# Designing a nanobody against a DUF1488 family protein

The target is a DUF1488 family protein, with the sequence: MIQTFEQTIDGQPLRFCASLGEGETKHRVIISRMDSAETLVVFDAAGLLGALKADMAPPDQLIADAIRKAVDEGLIERALDTGAIQNATL

The starting nanobody, numbered sequentially along its chain, is: EVQLQASGGGLVQAGGSLRLSCAASGSIFELLLTAWYRQSPGKERELVAKSMGGSTMYADSVKGRFTISNDAAKNTVDLQMNSLKPEDTAVYYCNAAAYIYGDDGSYAERVWGQGTQVTVSS

Predicted starting complex, target first:
Amino acid sequence: MIQTFEQTIDGQPLRFCASLGEGETKHRVIISRMDSAETLVVFDAAGLLGALKADMAPPDQLIADAIRKAVDEGLIERALDTGAIQNATL
Amino acid sequence: EVQLQASGGGLVQAGGSLRLSCAASGSIFELLLTAWYRQSPGKERELVAKSMGGSTMYADSVKGRFTISNDAAKNTVDLQMNSLKPEDTAVYYCNAAAYIYGDDGSYAERVWGQGTQVTVSS
Repeated sequence: MIQTFEQTIDGQPLRFCASLGEGETKHRVIISRMDSAETLVVFDAAGLLGALKADMAPPDQLIADAIRKAVDEGLIERALDTGAIQNATL
Repeated sequence: EVQLQASGGGLVQAGGSLRLSCAASGSIFELLLTAWYRQSPGKERELVAKSMGGSTMYADSVKGRFTISNDAAKNTVDLQMNSLKPEDTAVYYCNAAAYIYGDDGSYAERVWGQGTQVTVSS
């Protein structure tokens, strides 16, 4: 399941996509640019309890929460500026 | 040390098929986002196929002919190339966002594979 979103960065509207992992990574959210394979942010659950709570959450809500946090905390801009994947916690 | 190794390239006649494979080695325990790129002489590297969360995206020039697939249990990503054309001639590179097992915990980083040459003769 993929959600797309837009964020203006340095005056340019850029498009991104976010998705849950599969199998063992189903509680992780991956954010990348829409037009490339460049992964920018990876969210993971906070420990075993966090993983259990994430497994019970609706997938769309988990992805939406990750997008909101990535935008609010400037993680996408930091990933673009540093060239490194930003690892974060849900 | 984390590495990706692409294999399966070679010489093939136009209309033929090849299957490229990319295997992870080292401390990688999961591939999160996988992709194939290609680069022809004198041109910039271009995205061919991307797999993310069970969804796939393809360059228009290969859509319907190429198929990316992942095997999360084996940490491999493959590219099936059918109906090959001379313009598909290039060095093909695999790329992934990989979740890596480190001493201080796991983290995600981008990893590139070494390329494999594909040559399609007319």

All structures and binding effects described here are computed, not measured.

## The loops facing target residues 22–30

The first variant combines G54A in CDR2 with Y99G in CDR3. The backbone of G54 hydrogen-bonds to target E22, while Y99 lies against target R28 and V42 and hydrogen-bonds to D44. The variant scores below the starting design, which remains the current lead. No reliable binding mode emerges; either a more restricted backbone at 54 or the missing side chain at 99 could be responsible.

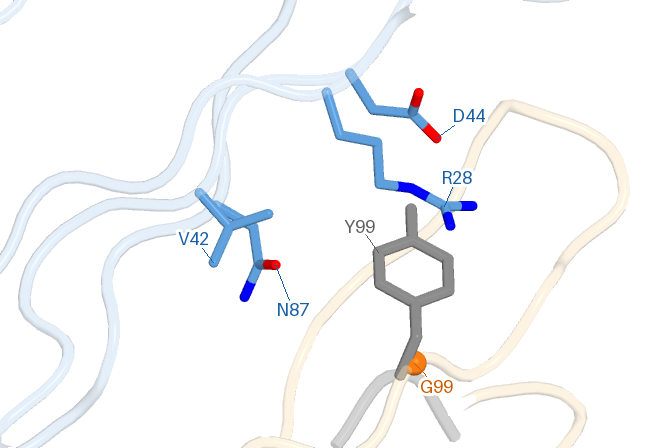
Y99G beside target R28, V42 and D44, with the old side chain in gray, the new in orange and target residues in blue. These views use one predicted model apiece and draw its polar contacts as dashes; the text follows the consensus of the predictions, so the two can differ.

L32W replaces a CDR1 leucine that rests on target T25, I30 and V42. Predicted affinity decreases, and the complex cannot be modelled with confidence. The indole may be too bulky for this largely nonpolar patch.

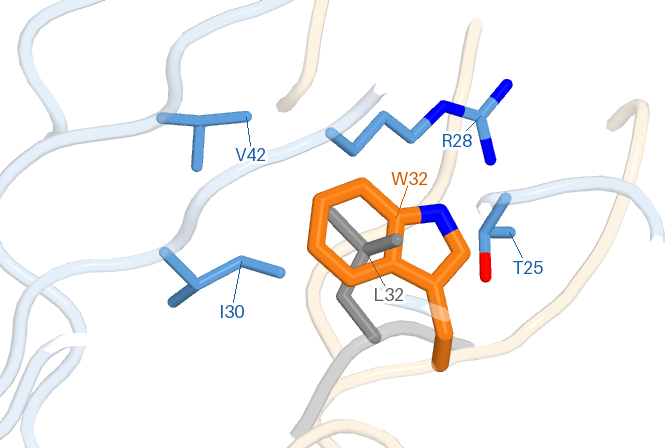
L32W with target T25, R28, I30 and V42.

Next, E30D shortens a CDR1 side chain touching target T25, and Y99V removes the ring that meets target R28, V42 and D44. Computed binding goes up sharply, and this variant becomes the current lead. D30 still touches T25, and V99 retains only R28, which now also contacts binder L32 and hydrogen-bonds to binder S106. The smaller valine may let the loops settle around this arginine, although the two substitutions are not separated.

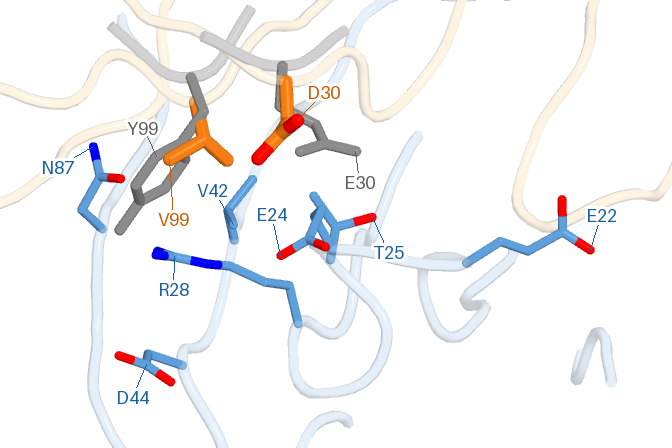
E30D and Y99V with target residues including T25, R28, V42 and D44.

D30S and S106T together alter the binder's contact with target T25 and its CDR3 hydrogen bond to target R28. The pair is predicted to be strongly deleterious. With no dependable pose, the loss of charge cannot be distinguished from crowding by the added methyl group.

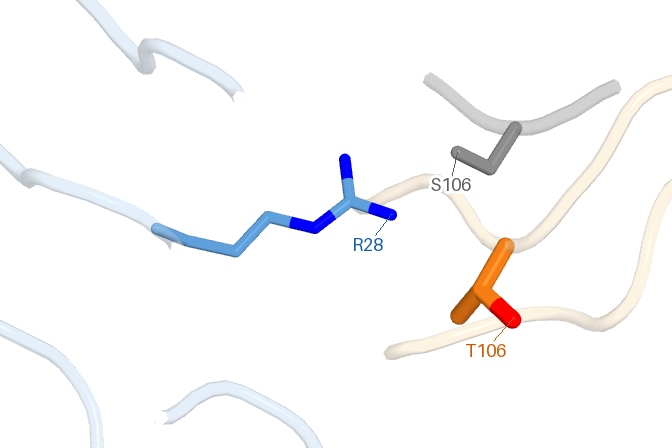
S106T near target R28, with the variant superimposed on the earlier design's pose.

L32Q puts an amide in place of the leucine that now touches target T25, R28, I30 and V42. Predicted affinity decreases greatly, and the binder's placement is uncertain. Burying a polar group against isoleucine and valine probably costs hydration without supplying hydrogen bonds in return.

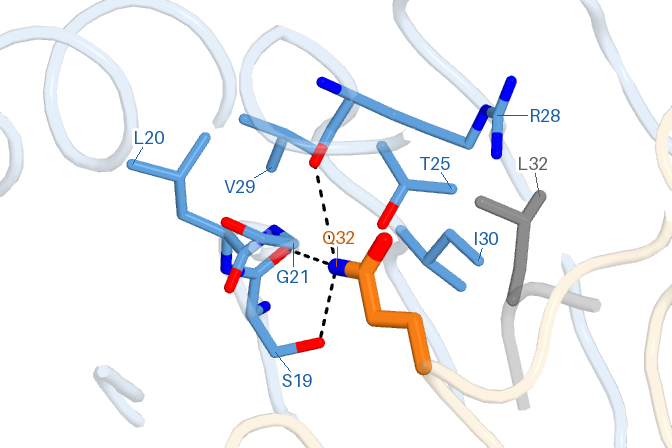
L32Q with target residues including T25, R28 and I30.

D30Y exchanges the small acid beside target T25 for an aromatic ring. This variant scores far below the current lead and yields no convincing complex. As D30S also removes the carboxylate, an acidic residue may matter here.

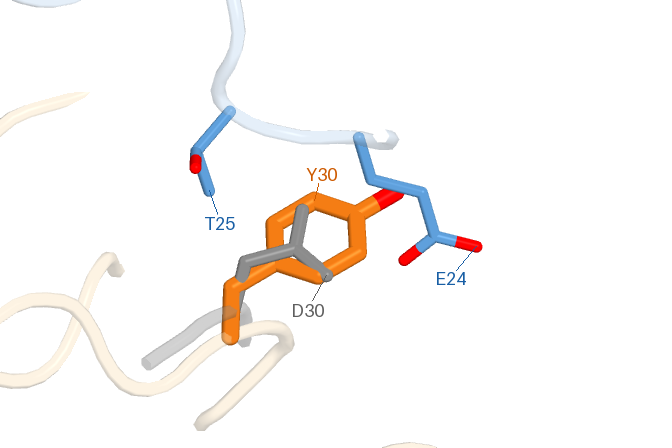
D30Y next to target E24 and T25.

## Around target T39 and the strand at S19

A97V enlarges a CDR3 alanine that sits against target T39. Computed binding goes down steeply. The valine keeps T39 and reaches target I85, and a hydrogen bond from binder G54 to target E22 registers as a gain, but binder R110 loses its salt bridge to target E38. The branched side chain may crowd its neighbors, so extra contact need not mean a better fit.

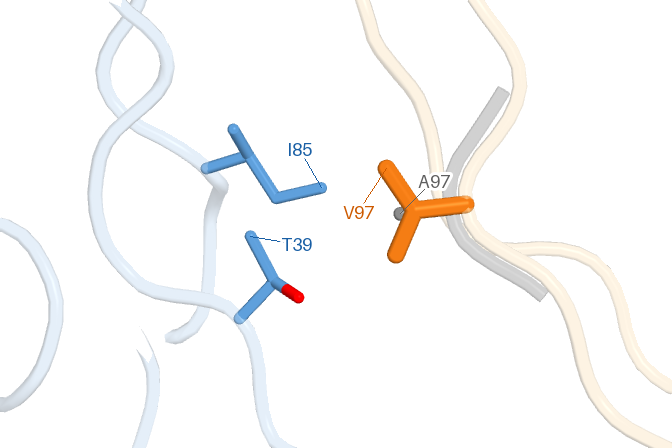
A97V with target T39 and I85.

A35G removes a CDR1 methyl group that grazes target A37, while G53A adds one in CDR2, at the fringe of target S19, L20 and E22. Together they are predicted to be highly deleterious, and no trustworthy pose is found. Such slight contacts explain little; either substitution might disturb the nanobody's own conformation.

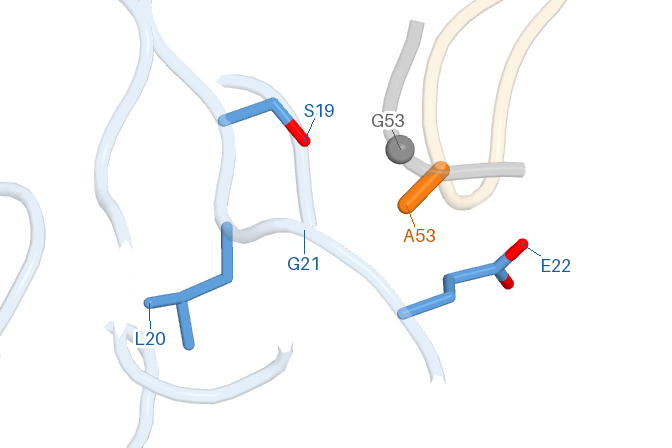
G53A near target S19, L20, G21 and E22, with the variant overlaid on the earlier design's pose.

L33P in CDR1 is paired with N95Y in CDR3. L33 rests on target A37, which N95 only brushes. The variant scores well below the current lead. P33 keeps its contact, and Y95 lies against target A37 and E38 and hydrogen-bonds to the backbone of A37 and T39. However, binder L32 loses target T25, R28 and V42. Proline may distort CDR1, or tyrosine may shift the binder.

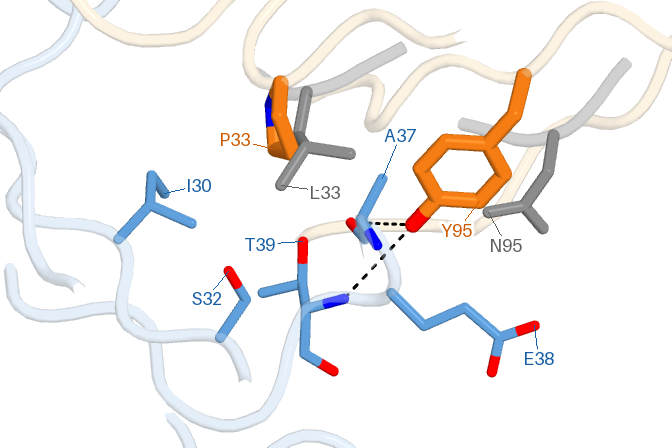
L33P and N95Y with target I30, S32, A37, E38 and T39.

G53E introduces a charged side chain where glycine skirts target S19, L20 and E22. Predicted affinity decreases markedly, leaving the binding mode unresolved. Repulsion from E22 is possible, but the result with G53A also fits a simple lack of room or a need for glycine's flexibility.

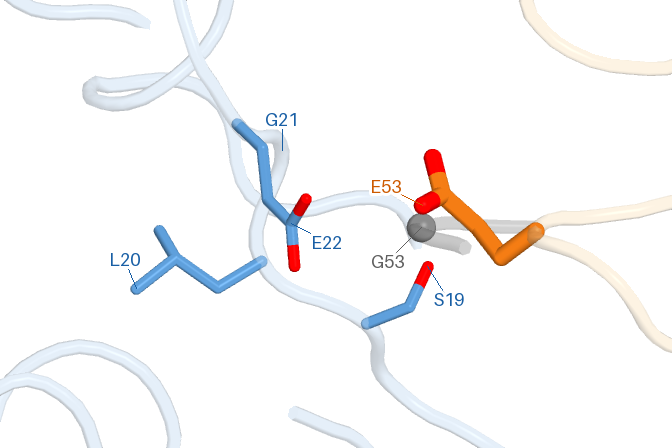
G53E beside target S19, L20, G21 and E22.

R110Q replaces a CDR3 arginine that forms a salt bridge with target E38, touches I85 and hydrogen-bonds to the backbone of T39 and G83. The substitution is predicted to be beneficial and joins E30D and Y99V in the current lead. Q110 hydrogen-bonds to the backbone of target A37 and T39 and to the T39 side chain. An amide both donates and accepts hydrogen bonds, which may suit this loop better than an exposed ion pair does.

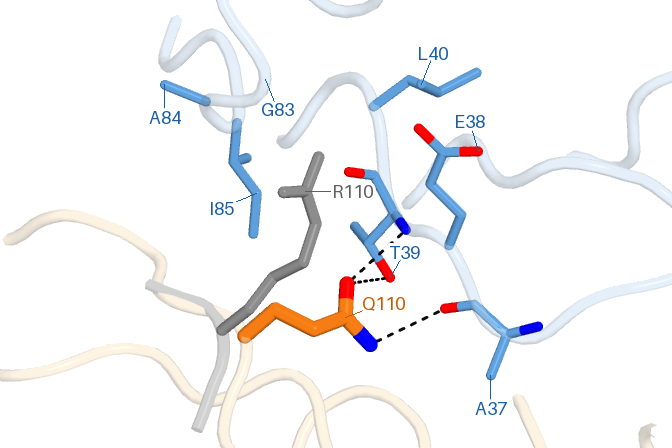
R110Q with target residues including A37, E38, T39, G83 and I85.

## Across the CDR1, CDR2 and CDR3 contacts

D30E lengthens the acid beside target T25, and L32I reshapes the side chain on target T25, R28, I30 and V42. The combination is predicted to be neutral and is not retained. E30 additionally reaches target E24, I32 keeps all but R28, and binder M52 picks up target S32. Preserving the charge at 30 and the aliphatic character at 32 seems sufficient.

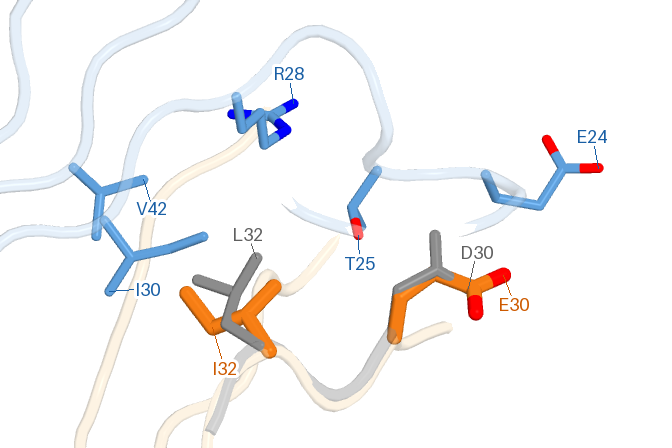
D30E and L32I with target E24, T25, R28, I30 and V42.

N95R and Y107F change CDR3 residues that lie at the margins of target A37 and N87, respectively. Computed binding is essentially unchanged, so the current lead stands. Both new side chains remain peripheral, with R95 also approaching target E38. Binder Q110 trades some hydrogen bonding for packing on target T39, while binder K50 and M52 gain contacts with target A37 and S32. These shifts may offset one another.

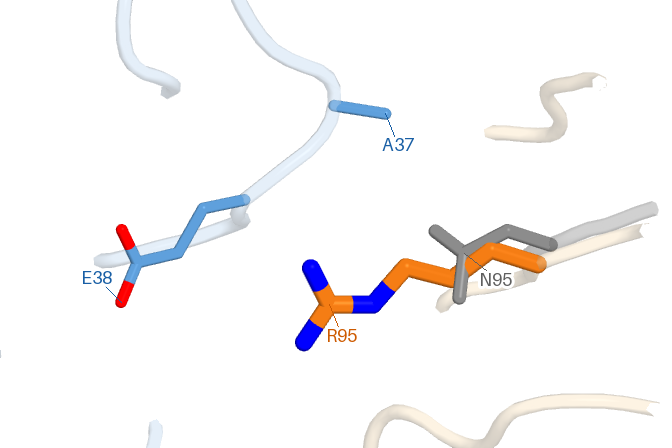
N95R near target A37 and E38.

L32F places a ring at the contact with target T25, R28, I30 and V42, while S55L enlarges a CDR2 serine touching target I2. The variant scores far below the current lead and has no well-defined pose. Poor accommodation of the ring would agree with L32W, but S55L may contribute.

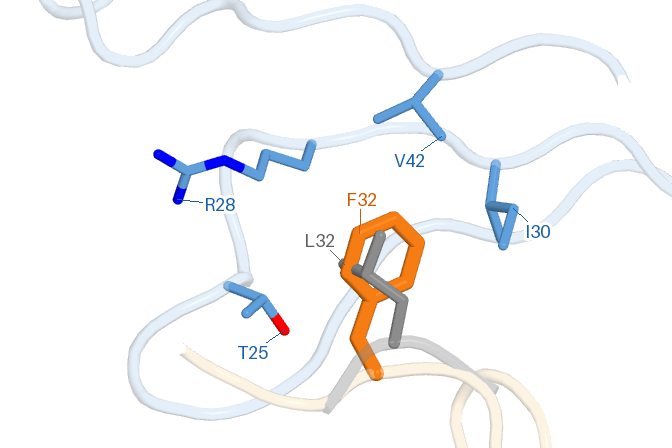
L32F with target T25, R28, I30 and V42.

V99Y restores tyrosine where valine meets target R28, and Q110N shortens the amide bonded to target A37 and T39. Predicted affinity decreases substantially. Y99 contacts R28 and V42, and binder Y101 replaces S106 as the hydrogen-bond partner of R28. N110 merely touches target I85, suggesting that asparagine is too short to reach the loop. The variant thus undoes features of both earlier gains, and neither substitution can be blamed alone.

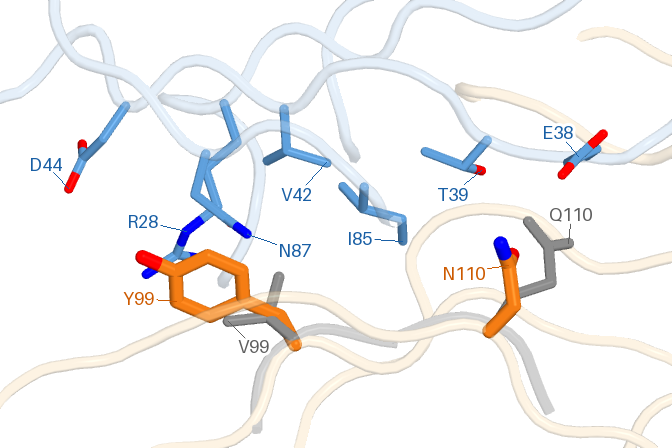
V99Y and Q110N with target residues including R28, T39, V42 and I85.

## Along target residues 32–39 and back to R28

K50F replaces a CDR2 lysine that hydrogen-bonds to target S32 and the backbone of R33 and S36. Computed binding goes down. F50 lies against target C17 and A37 but cannot make those bonds. Binder L33 and Y37 lose target A37, although Y37 finds the backbone of target S36 and binder L47 moves against A37. This site appears to favor a hydrogen-bond donor over nonpolar bulk.

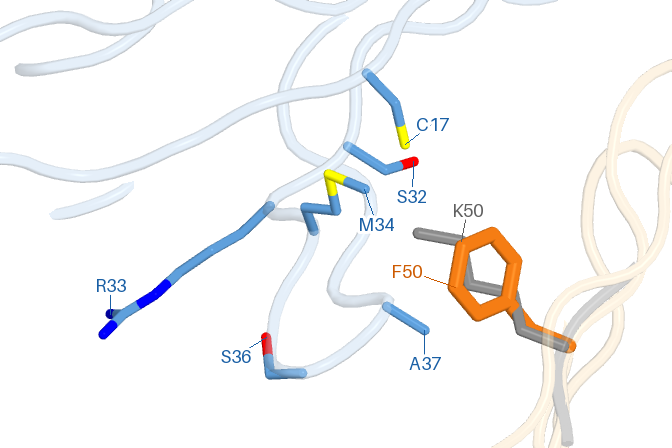
K50F with target residues including C17, S32, R33, S36 and A37.

N95E places an acid where asparagine makes glancing contact with target A37. It is predicted to be severely deleterious. E95 presses on A37, and binder Q110 loses its bond to the target T39 side chain. That bond also disappears in the neutral variant containing N95R, so a likelier cause is negative charge near target E38.

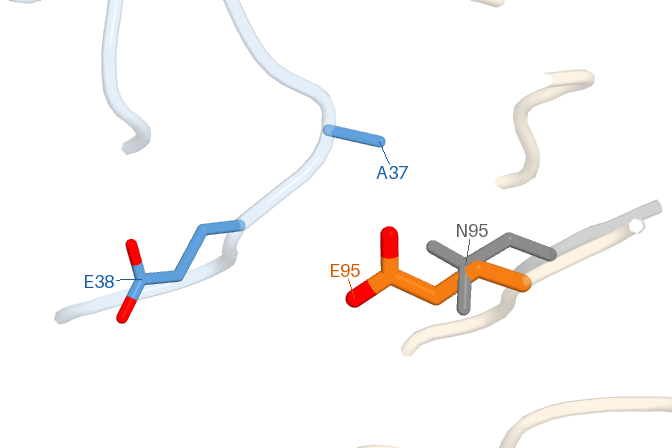
N95E beside target A37 and E38.

L32F is now combined with V99A, changing the leucine on target T25, R28, I30 and V42 and the valine on R28. The variant scores far below the current lead. F32 keeps the other contacts but loses R28, and A99 scarcely reaches it. Binder Y101 gains a hydrogen bond to R28, which apparently does not make up for the poorer packing.

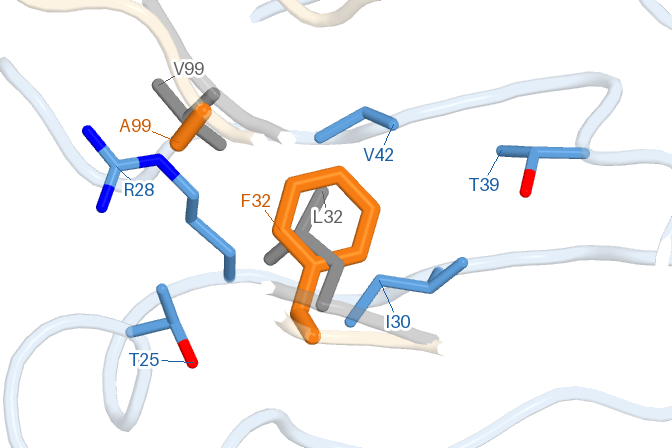
L32F and V99A with target T25, R28, I30, T39 and V42.

## What the target favors

The best design carries E30D, Y99V and R110Q. It scores far above the starting nanobody, and its interface is predicted with confidence.

Its sequence is: EVQLQASGGGLVQAGGSLRLSCAASGSIFDLLLTAWYRQSPGKERELVAKSMGGSTMYADSVKGRFTISNDAAKNTVDLQMNSLKPEDTAVYYCNAAAVIYGDDGSYAEQVWGQGTQVTVSS

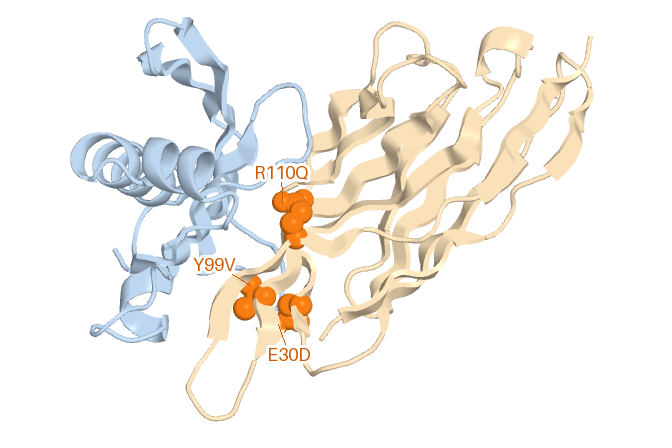
The final complex, with the target in pale blue, the binder in pale orange and side chains that differ from the start as orange spheres.

On the target surface formed by T25, R28, I30 and V42, the predictions favor a medium aliphatic residue at binder position 32, either leucine or isoleucine, and an acid at 30. Binder V99 and S106 supply packing and a hydrogen bond to target R28, although their individual contributions are not isolated.

Along target residues 32–39, the predictions favor hydrogen bonding, much of it to the backbone: lysine at binder position 50 and glutamine at 110, with alanine at 97 fitting against target T39. Binder Y37, M52 and A108 also carry the modelled interface, at target A37, the C17–S19 strand and V42, I85 and N87, respectively, but their alternatives are untested.

The predictions argue against aromatic residues at binder positions 30, 32 and 50, glutamine at 32, added bulk at 97, negative charge at 95 and replacement of G53. Against this target, side chains of suitable size and polarity are predicted to do better than larger ones that simply add contacts.